# Designing a nanobody against a Haloferax DsrE family protein

The target is a DsrE family protein from Haloferax. The site spans helices, strands and loops, and includes several acidic side chains.

Target sequence: MHLGLIIETNEAERIWNAFRLANTALDEGNTVEVFLLGDGVEAQDIETEAFNPSGVMQQYVNKGGELFACGTCLDSRGLEPSELRPHSAMSDLLGIVEHTDKVVSFG

Starting nanobody sequence: QVQLVESGGGLVRTGGSLRLSCAASGSTSGIRFTKWYRQAPGLQREWIATINRFGYTTYASSVEGRFTGSRENEETVYLYLNNLEPEDTAVYYCEVYDRSDFEFYWGQGTQVTVSS

In silico complex, binder last:
């Protein structure tokens, strides 16, 4: 299956669970594309004692997961692009919506 | 367009080893990772490994600890098959997803036969 995820939240547990789902899908041999939008572009900087989003995000990339981040959203927040939030466009999000089998949103 | 060629298959005895390769050519700039699958006669294709652009590899539980993936460069990956068993007999395929055209590409496969 080809799965699309949209993450619009900076809440640590929700980000962590979104990437846990993504990592589980990759472990089953599925393809995944994740787009960070709005507050979601902050995901790699969020850490709590209970939840470490950057850790599951790094696992996701290591497993062959694709990551995109809204470039305008990064720019408006003064955030630098990285391997965990690559500067991307709405055309990349449209590609996820049009060409994945299912899209799931974490707001 | 991407073209994939698998090679390195053959006949080996139980406990033997092989190195498979997957070579991509054409417009390869949209490829971010390579997957390995296998298909035994009369069965569906089974995912066995994914190798990302940095060479990190994820394995299906059926082959973990016996198979090792590696990346030579952006276009070529290897799959080392160790401690082979008759149940590993299959045609082995590589697959890529080209994000530039949203298409999946497959090679023709390479036969691995493990005799007892």
């Amino acid at each position: 299956m080809h799965l699309g995820l949209i993450i619009e939240t900076n809440e640590a547990e929700r980000i962590w669970n979104a990437f846990r789902l993504a990592n589980t899908a990759l472990d089953e041999g599925n393809t995944v594309e994740v787009f960070l939008l709005g507050d979601g572009v902050e995901a790699q900087d969020i850490e709590t004692e209970a939840f470490n989003p950057s850790g599951v995000m790094q696992q996701y990339v290591n497993k062959g997961g694709e990551l995109f981040a809204c470039g305008t959203c990064l720019d408006s927040r003064g955030l630098e692009p990285s391997e965990l939030r690559p500067h991307s466009a709405m055309s990349d999000l449209l590609g996820i919506v049009e060409h994945t089998d299912k899209v799931v949103s974490f707001g | 367009q991407v073209q994939l060629v698998e090679s390195g298959g053959g006949l080996v005895r139980t406990g033997g080893s092989l190195r498979l390769s997957c070579a991509a050519s054409g417009s390869t700039s949209g490829i971010r990772f390579t997957k390995w699958y296998r298909q035994a006669p009369g069965l569906q294709r089974e995912w066995i490994a994914t190798i990302n652009r940095f060479g990190y590899t994820t394995y299906a539980s059926s082959v973990e600890g016996r198979f090792t993936g590696s990346r030579e460069n952006e276009e070529t990956v290897y799959l080392y098959l160790n401690n082979l068993e008759p149940e590993d007999t299959a045609v082995y395929y590589c697959e890529v997803y080209d994000r530039s055209d949203f298409e999946f590409y497959w090679g023709q496969g390479t036969q691995v036969t493990v005799s007892s």

All structures and binding effects here are computed, not measured. Numbering runs sequentially along each chain rather than by an antibody scheme, and residues belong to the binder unless marked as the target's. Each design is made from, and compared with, the template, meaning the best design so far.

1. What does K35S+F54Y do to the interaction? It is predicted to loosen it greatly. In CDR1, Lys35 hydrogen-bonds to the backbone of target Gly29, while Phe54 in CDR2 has no stable contact. The variant cannot be placed reliably. Serine may be too short for that bond, but neither mutation is tested alone.

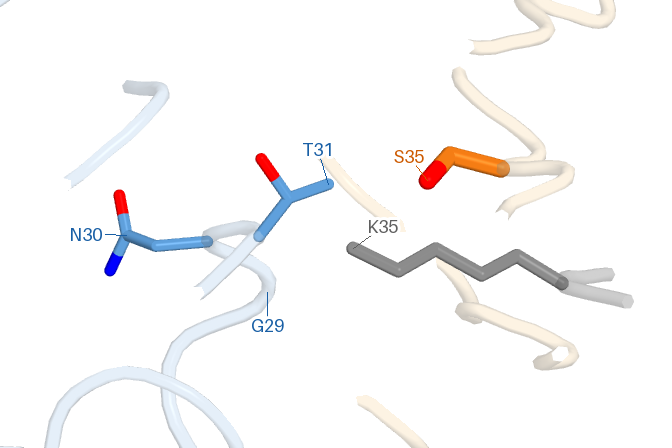
K35S near target Gly29, Asn30 and Thr31, with the old side chain gray, the new one orange and target residues blue. Each close-up shows one of several predicted models, with close polar atoms joined by dashes; the text counts only contacts that most of the models share.

2. True or false: F102T strengthens binding? False; predicted binding gets much weaker. Phe102 in CDR3 rests against target Gly95 and His99. No dependable binding mode emerges with threonine, which may be too small to cover this helical patch.

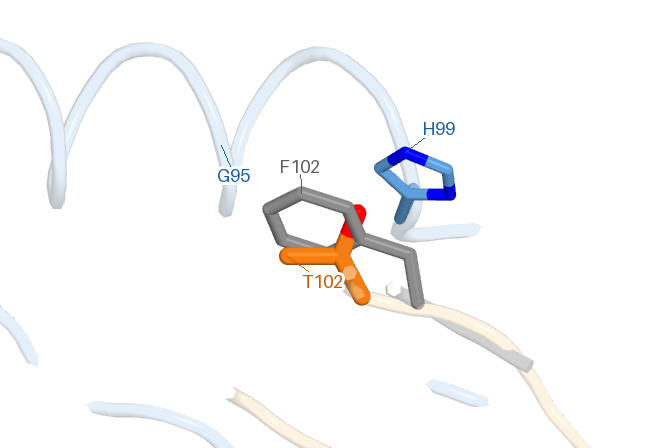
F102T beside target Gly95 and His99.

3. Does R53G+F104Y sacrifice binding strength? Yes, a great deal, by prediction. Arg53 in CDR2 has no lasting contact, while Phe104 in CDR3 lies against target His2. The variant's placement is uncertain, so contacts cannot explain the loss.

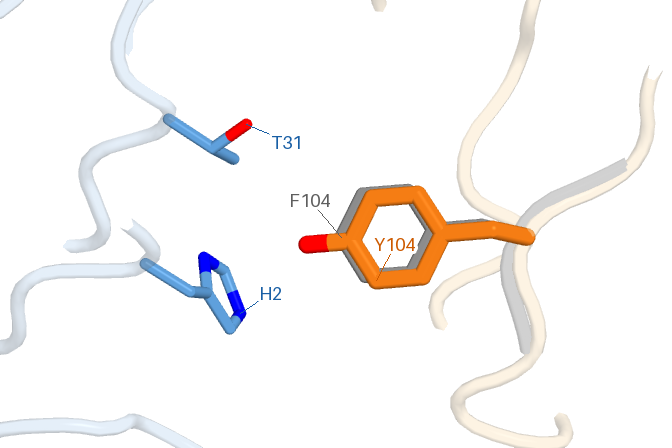
F104Y, overlaid on the template's pose, near target His2 and Thr31.

4. How would you describe the impact of R32H+R99V? Strongly negative, as modelled. Arg32 in CDR1 forms a salt bridge with target Glu66, and Arg99 in CDR3 forms one with target Glu33. The variant has no convincing pose, plausibly because it gives up two positive charges facing an acidic surface.

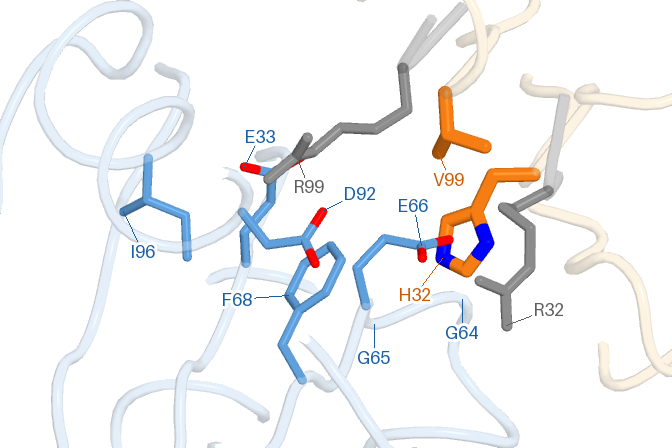
R32H+R99V, overlaid on the template's pose, near target Glu33, Glu66, Phe68 and Asp92.

5. With F102Y, would the binder hold on more firmly? No, far less firmly, according to the prediction. Tyrosine adds only a hydroxyl to the ring covering target Gly95 and His99, yet no trustworthy complex results. The contacts leave this unexplained.

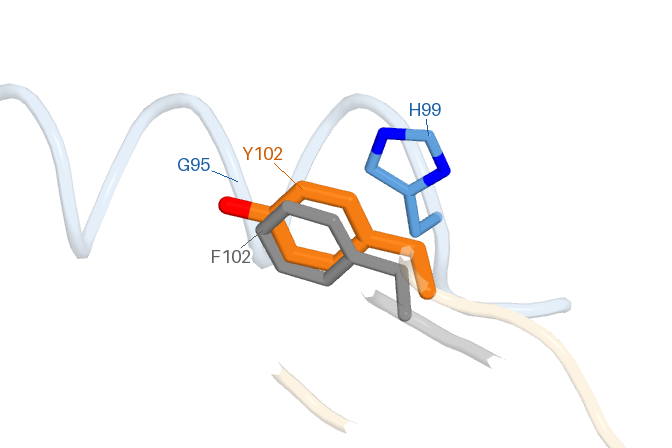
F102Y beside target Gly95 and His99.

6. What does F54N do to the interaction? It tightens the modelled interaction. Where Phe54 has no stable partner, Asn54 hydrogen-bonds to the backbone of target Asn62, suggesting that a small amide suits this exposed backbone. Tyr56 also gains contact with target Lys63, while framework Trp47 loses target Asp27. This design becomes the template.

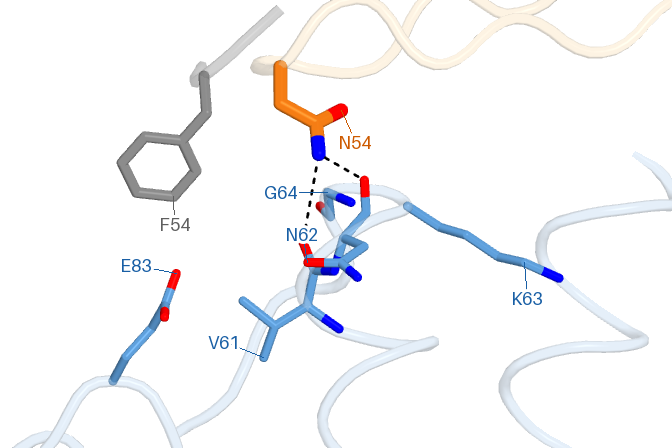
F54N near target Val61, Asn62, Lys63 and Gly64.

7. True or false: T58S strengthens binding? False; computed binding gets weaker. In this template, Thr58 of CDR2 sits against target Asp27. Serine only grazes target Leu26, and Arg99 loses its packing against target Glu33. Threonine's methyl group may help seat the binder.

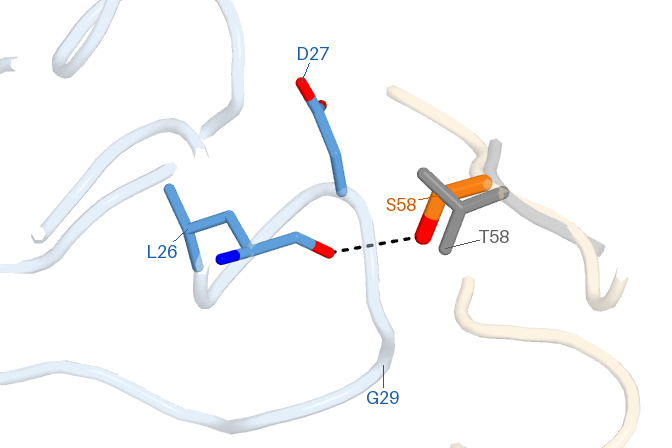
T58S near target Leu26, Asp27 and Gly29.

8. Does Y97R sacrifice binding strength? Yes, the predicted loss is large. Tyr97 in CDR3 both leans on and hydrogen-bonds to target Glu33. Arginine yields no reliable pose, so a complementary charge apparently cannot replace the ring and its hydroxyl.

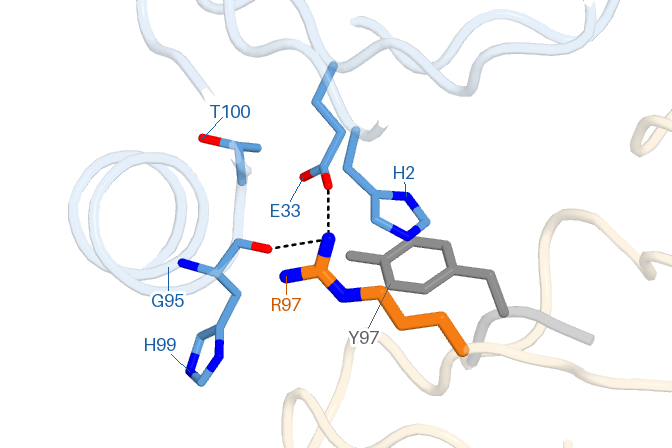
Y97R near target His2, Glu33 and His99.

9. How would you describe the impact of F102Q? Negative, as computed. Phe102 covers target Gly95 and His99; glutamine instead packs against target Phe68, Asp92 and Gly95 and adds hydrogen bonds involving backbone atoms. The binder shifts, and Arg99 trades its links to target Glu33 and Asp92 for a salt bridge with target Glu66. The new contacts seem not to repay that rearrangement.

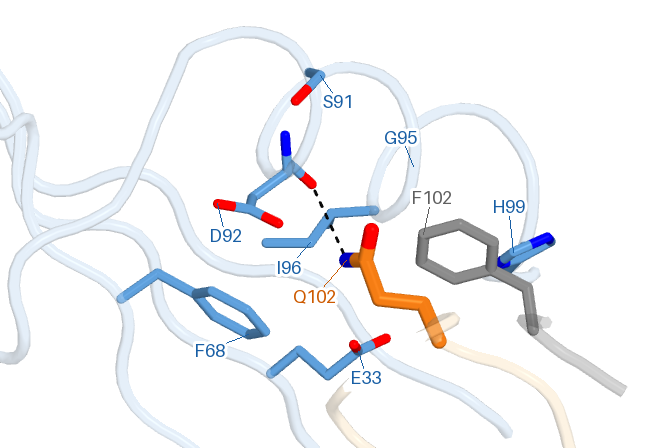
F102Q among target Phe68, Asp92, Gly95 and His99.

10. With T34V, would the binder hold on more firmly? No, it is expected to hold about as firmly as before. Neither of these similarly shaped residues makes a lasting target contact from this CDR1 position. The template keeps Thr34.

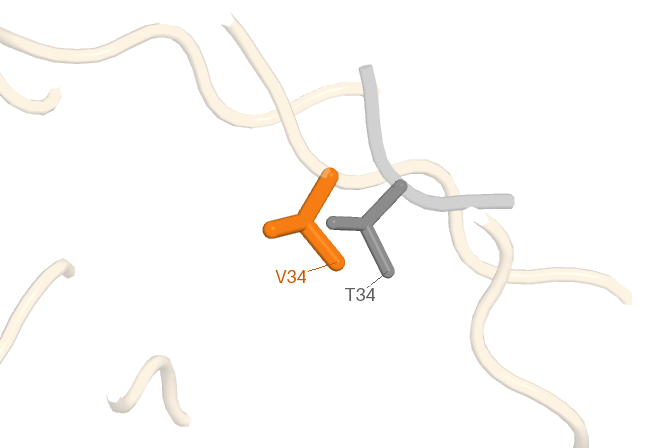
T34V, with no target residue close enough to draw.

11. What does F104T do to the interaction? It loosens the predicted interaction. Phe104 meets target His2, whereas threonine makes no stable contact, probably for lack of reach. Arg99 also loses its hydrogen bond to the backbone of target Asp92.

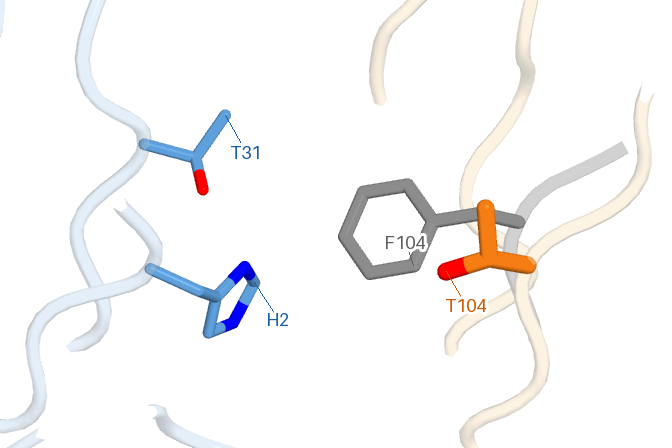
F104T near target His2 and Thr31.

12. True or false: N52T strengthens binding? False; modelled binding gets far weaker. Asn52 in CDR2 hydrogen-bonds to the backbone of target Lys63, and the variant cannot be positioned with confidence. Threonine branches close to its own backbone and may fit poorly here.

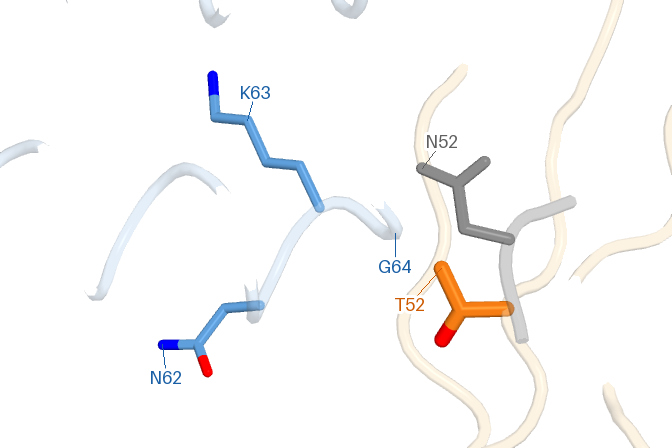
N52T near target Asn62, Lys63 and Gly64.

13. Does N54L+Y56W sacrifice binding strength? Yes, heavily, in the prediction. Leucine's side chain cannot reproduce the hydrogen bond from Asn54 to target Asn62. Tryptophan is bulkier than Tyr56, which hydrogen-bonds to target Asp27 and touches target Lys63. No credible pose remains, and either mutation could be responsible.

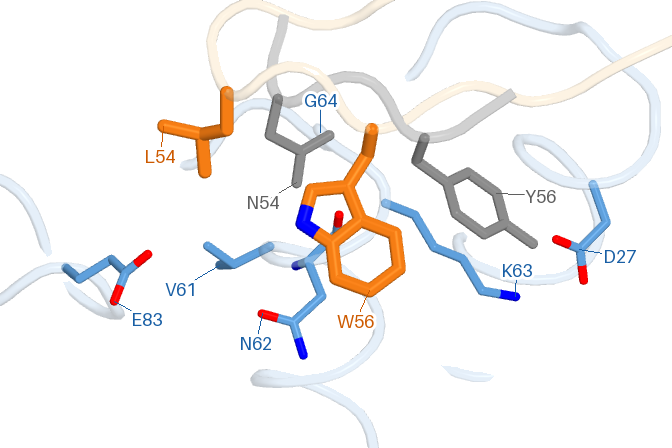
N54L+Y56W near target Asp27, Asn62 and Lys63.

14. How would you describe the impact of N54D? Negative, by prediction. Aspartate loses the bond to the backbone of target Asn62, perhaps because it lacks asparagine's hydrogen-bond donor. Elsewhere, Lys35 gains a bond to the backbone of target Asn30, while Arg99 loses one to that of target Asp92.

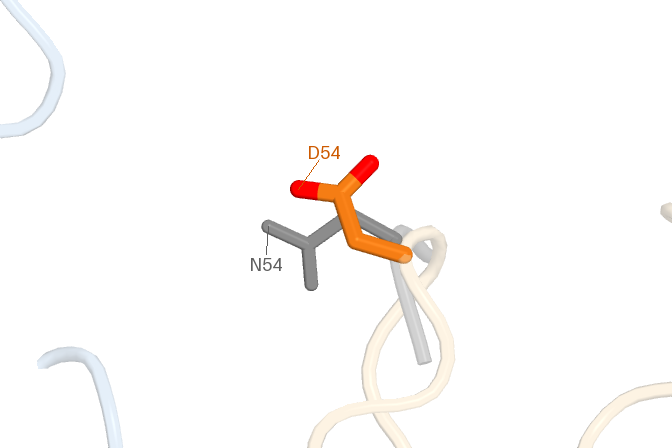
N54D, with the old binder overlaid on the new pose and no target residue close enough to draw.

15. With F33E+F102Y, would the binder hold on more firmly? Yes, it is predicted to. In CDR1, Glu33 hydrogen-bonds to target Thr31, which Phe33 only packs against, while Tyr102 keeps the ring contacts with target Gly95 and His99. Tyr97 and Phe104 gain contact with target Thr31, although Arg99 loses its bond to the backbone of target Asp92. F102Y alone fares badly in design 5, which hints that F33E helps, but that template differs and F33E is never tested alone. Both mutations enter the template.

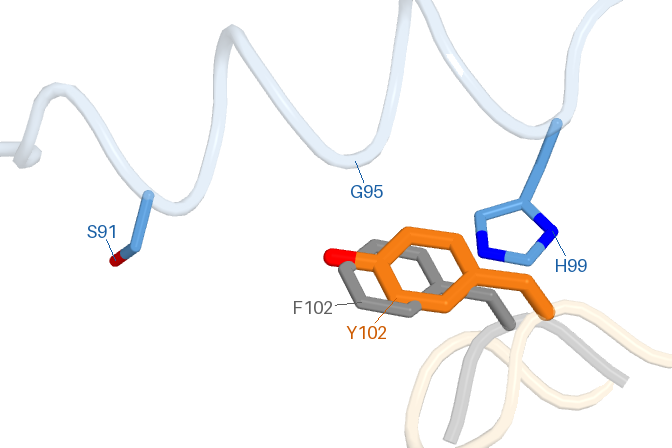
F102Y near target Ser91, Gly95 and His99.

16. What does Y97H do to the interaction? It loosens the computed interaction sharply. Tyr97 now spans target His2, Thr31 and Glu33, hydrogen-bonding to the last. Histidine merely brushes the first two and loses the bond, presumably because it is shorter.

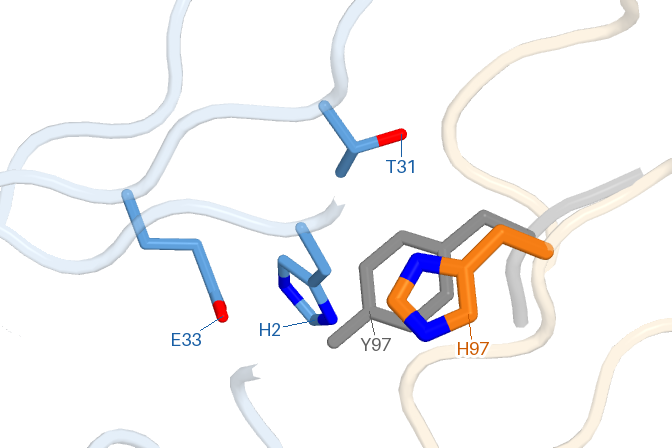
Y97H beside target His2, Thr31 and Glu33.

17. True or false: R99V strengthens binding? False; binding is expected to get much weaker. Arg99 forms salt bridges with target Glu33 and Asp92 and lies against target Phe68. Valine contacts only target Glu66, suggesting that charge and reach matter here.

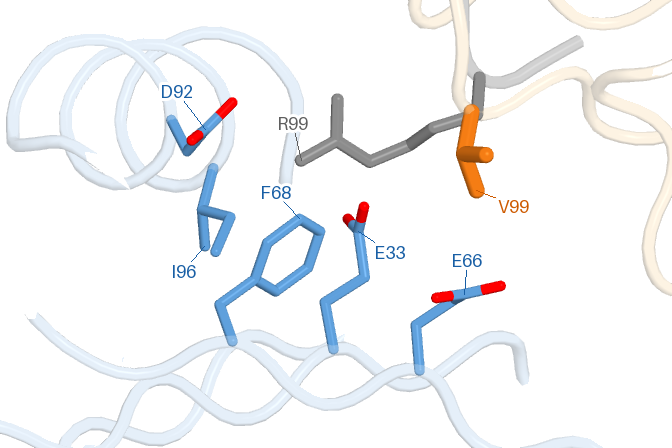
R99V among target Glu33, Glu66, Phe68 and Asp92.

18. How would you describe the impact of Y56Q+R99I? Very negative, as predicted. Tyr56 rests on target Asn62 and Lys63, while glutamine scarcely reaches the former. Ile99 touches target Glu66 and Phe68 but cannot form arginine's salt bridges. This echoes R99V, although each mutation's share is unknown.

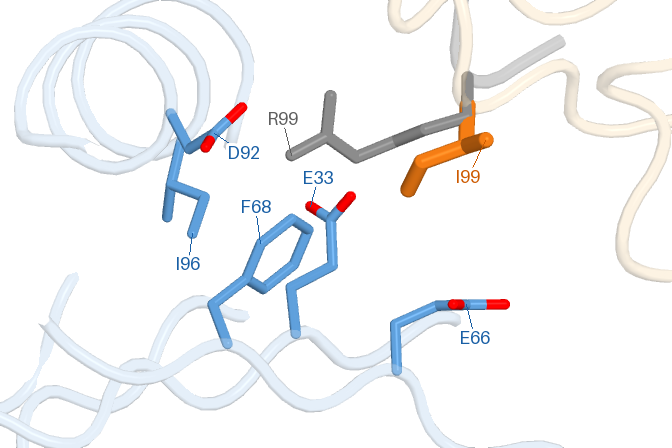
R99I among target Glu33, Glu66, Phe68 and Asp92.

19. With N52A, would the binder hold on more firmly? Yes, the modelled grip is firmer. Asn52 packs against target Lys63 and Gly64 and hydrogen-bonds to the former's backbone, whereas alanine only skims both. Contacts do not explain the gain; a small residue may simply fit more easily than asparagine or threonine. N52A is kept.

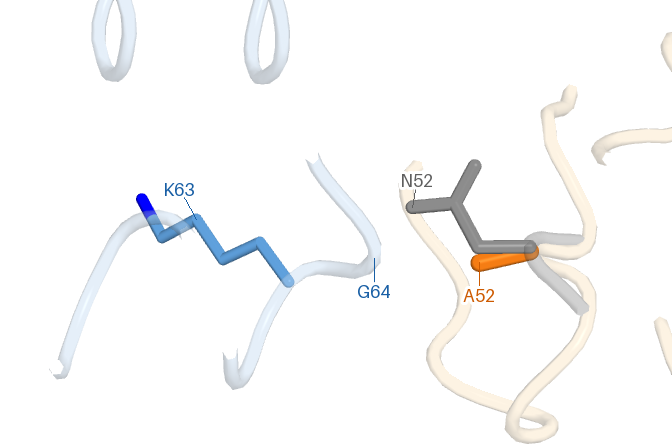
N52A beside target Lys63 and Gly64.

The best design overall is design 19, carrying F33E+N52A+F54N+F102Y. It is predicted to bind far better than the starting nanobody, and its interface is modelled with confidence.

Final sequence: QVQLVESGGGLVRTGGSLRLSCAASGSTSGIRETKWYRQAPGLQREWIATIARNGYTTYASSVEGRFTGSRENEETVYLYLNNLEPEDTAVYYCEVYDRSDYEFYWGQGTQVTVSS

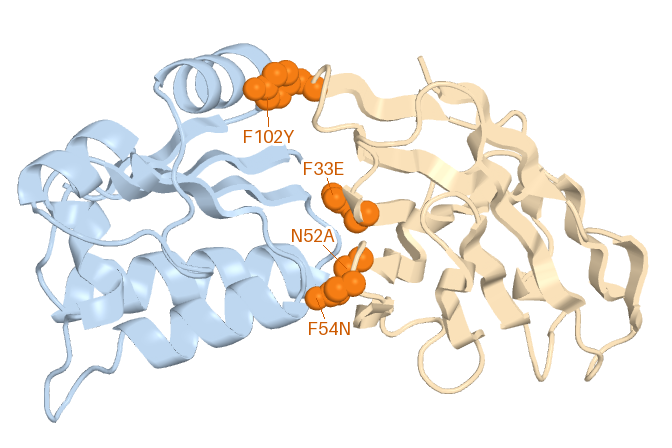
The final complex, with the target pale blue, the binder pale orange and side chains that differ from the start as orange spheres.

The predictions favor a binder that meets this target's acidic residues with long, positive side chains: Arg99 for target Glu33 and Asp92, and probably Arg32 for target Glu66. They also favor aromatic rings in CDR3: Tyr97 across target His2, Thr31 and Glu33, Phe104 against target His2 and Thr31, and a ring at 102 over target Gly95 and His99. Tyrosine is favored at 102 only in designs that also carry F33E and F54N.

Around these, the preferred design offers hydrogen bonds from Asn54 to the backbone of target Asn62, from Lys35 to the backbone of target Gly29, and from both Lys35 and binder Glu33 to target Thr31. It keeps Trp47, Tyr56 and Thr58, and has a small alanine at 52. The predictions argue against aliphatic residues at 99, arginine or histidine at 97, losing the rings at 102 or 104, aspartate at 54, serine at 58 and threonine at 52.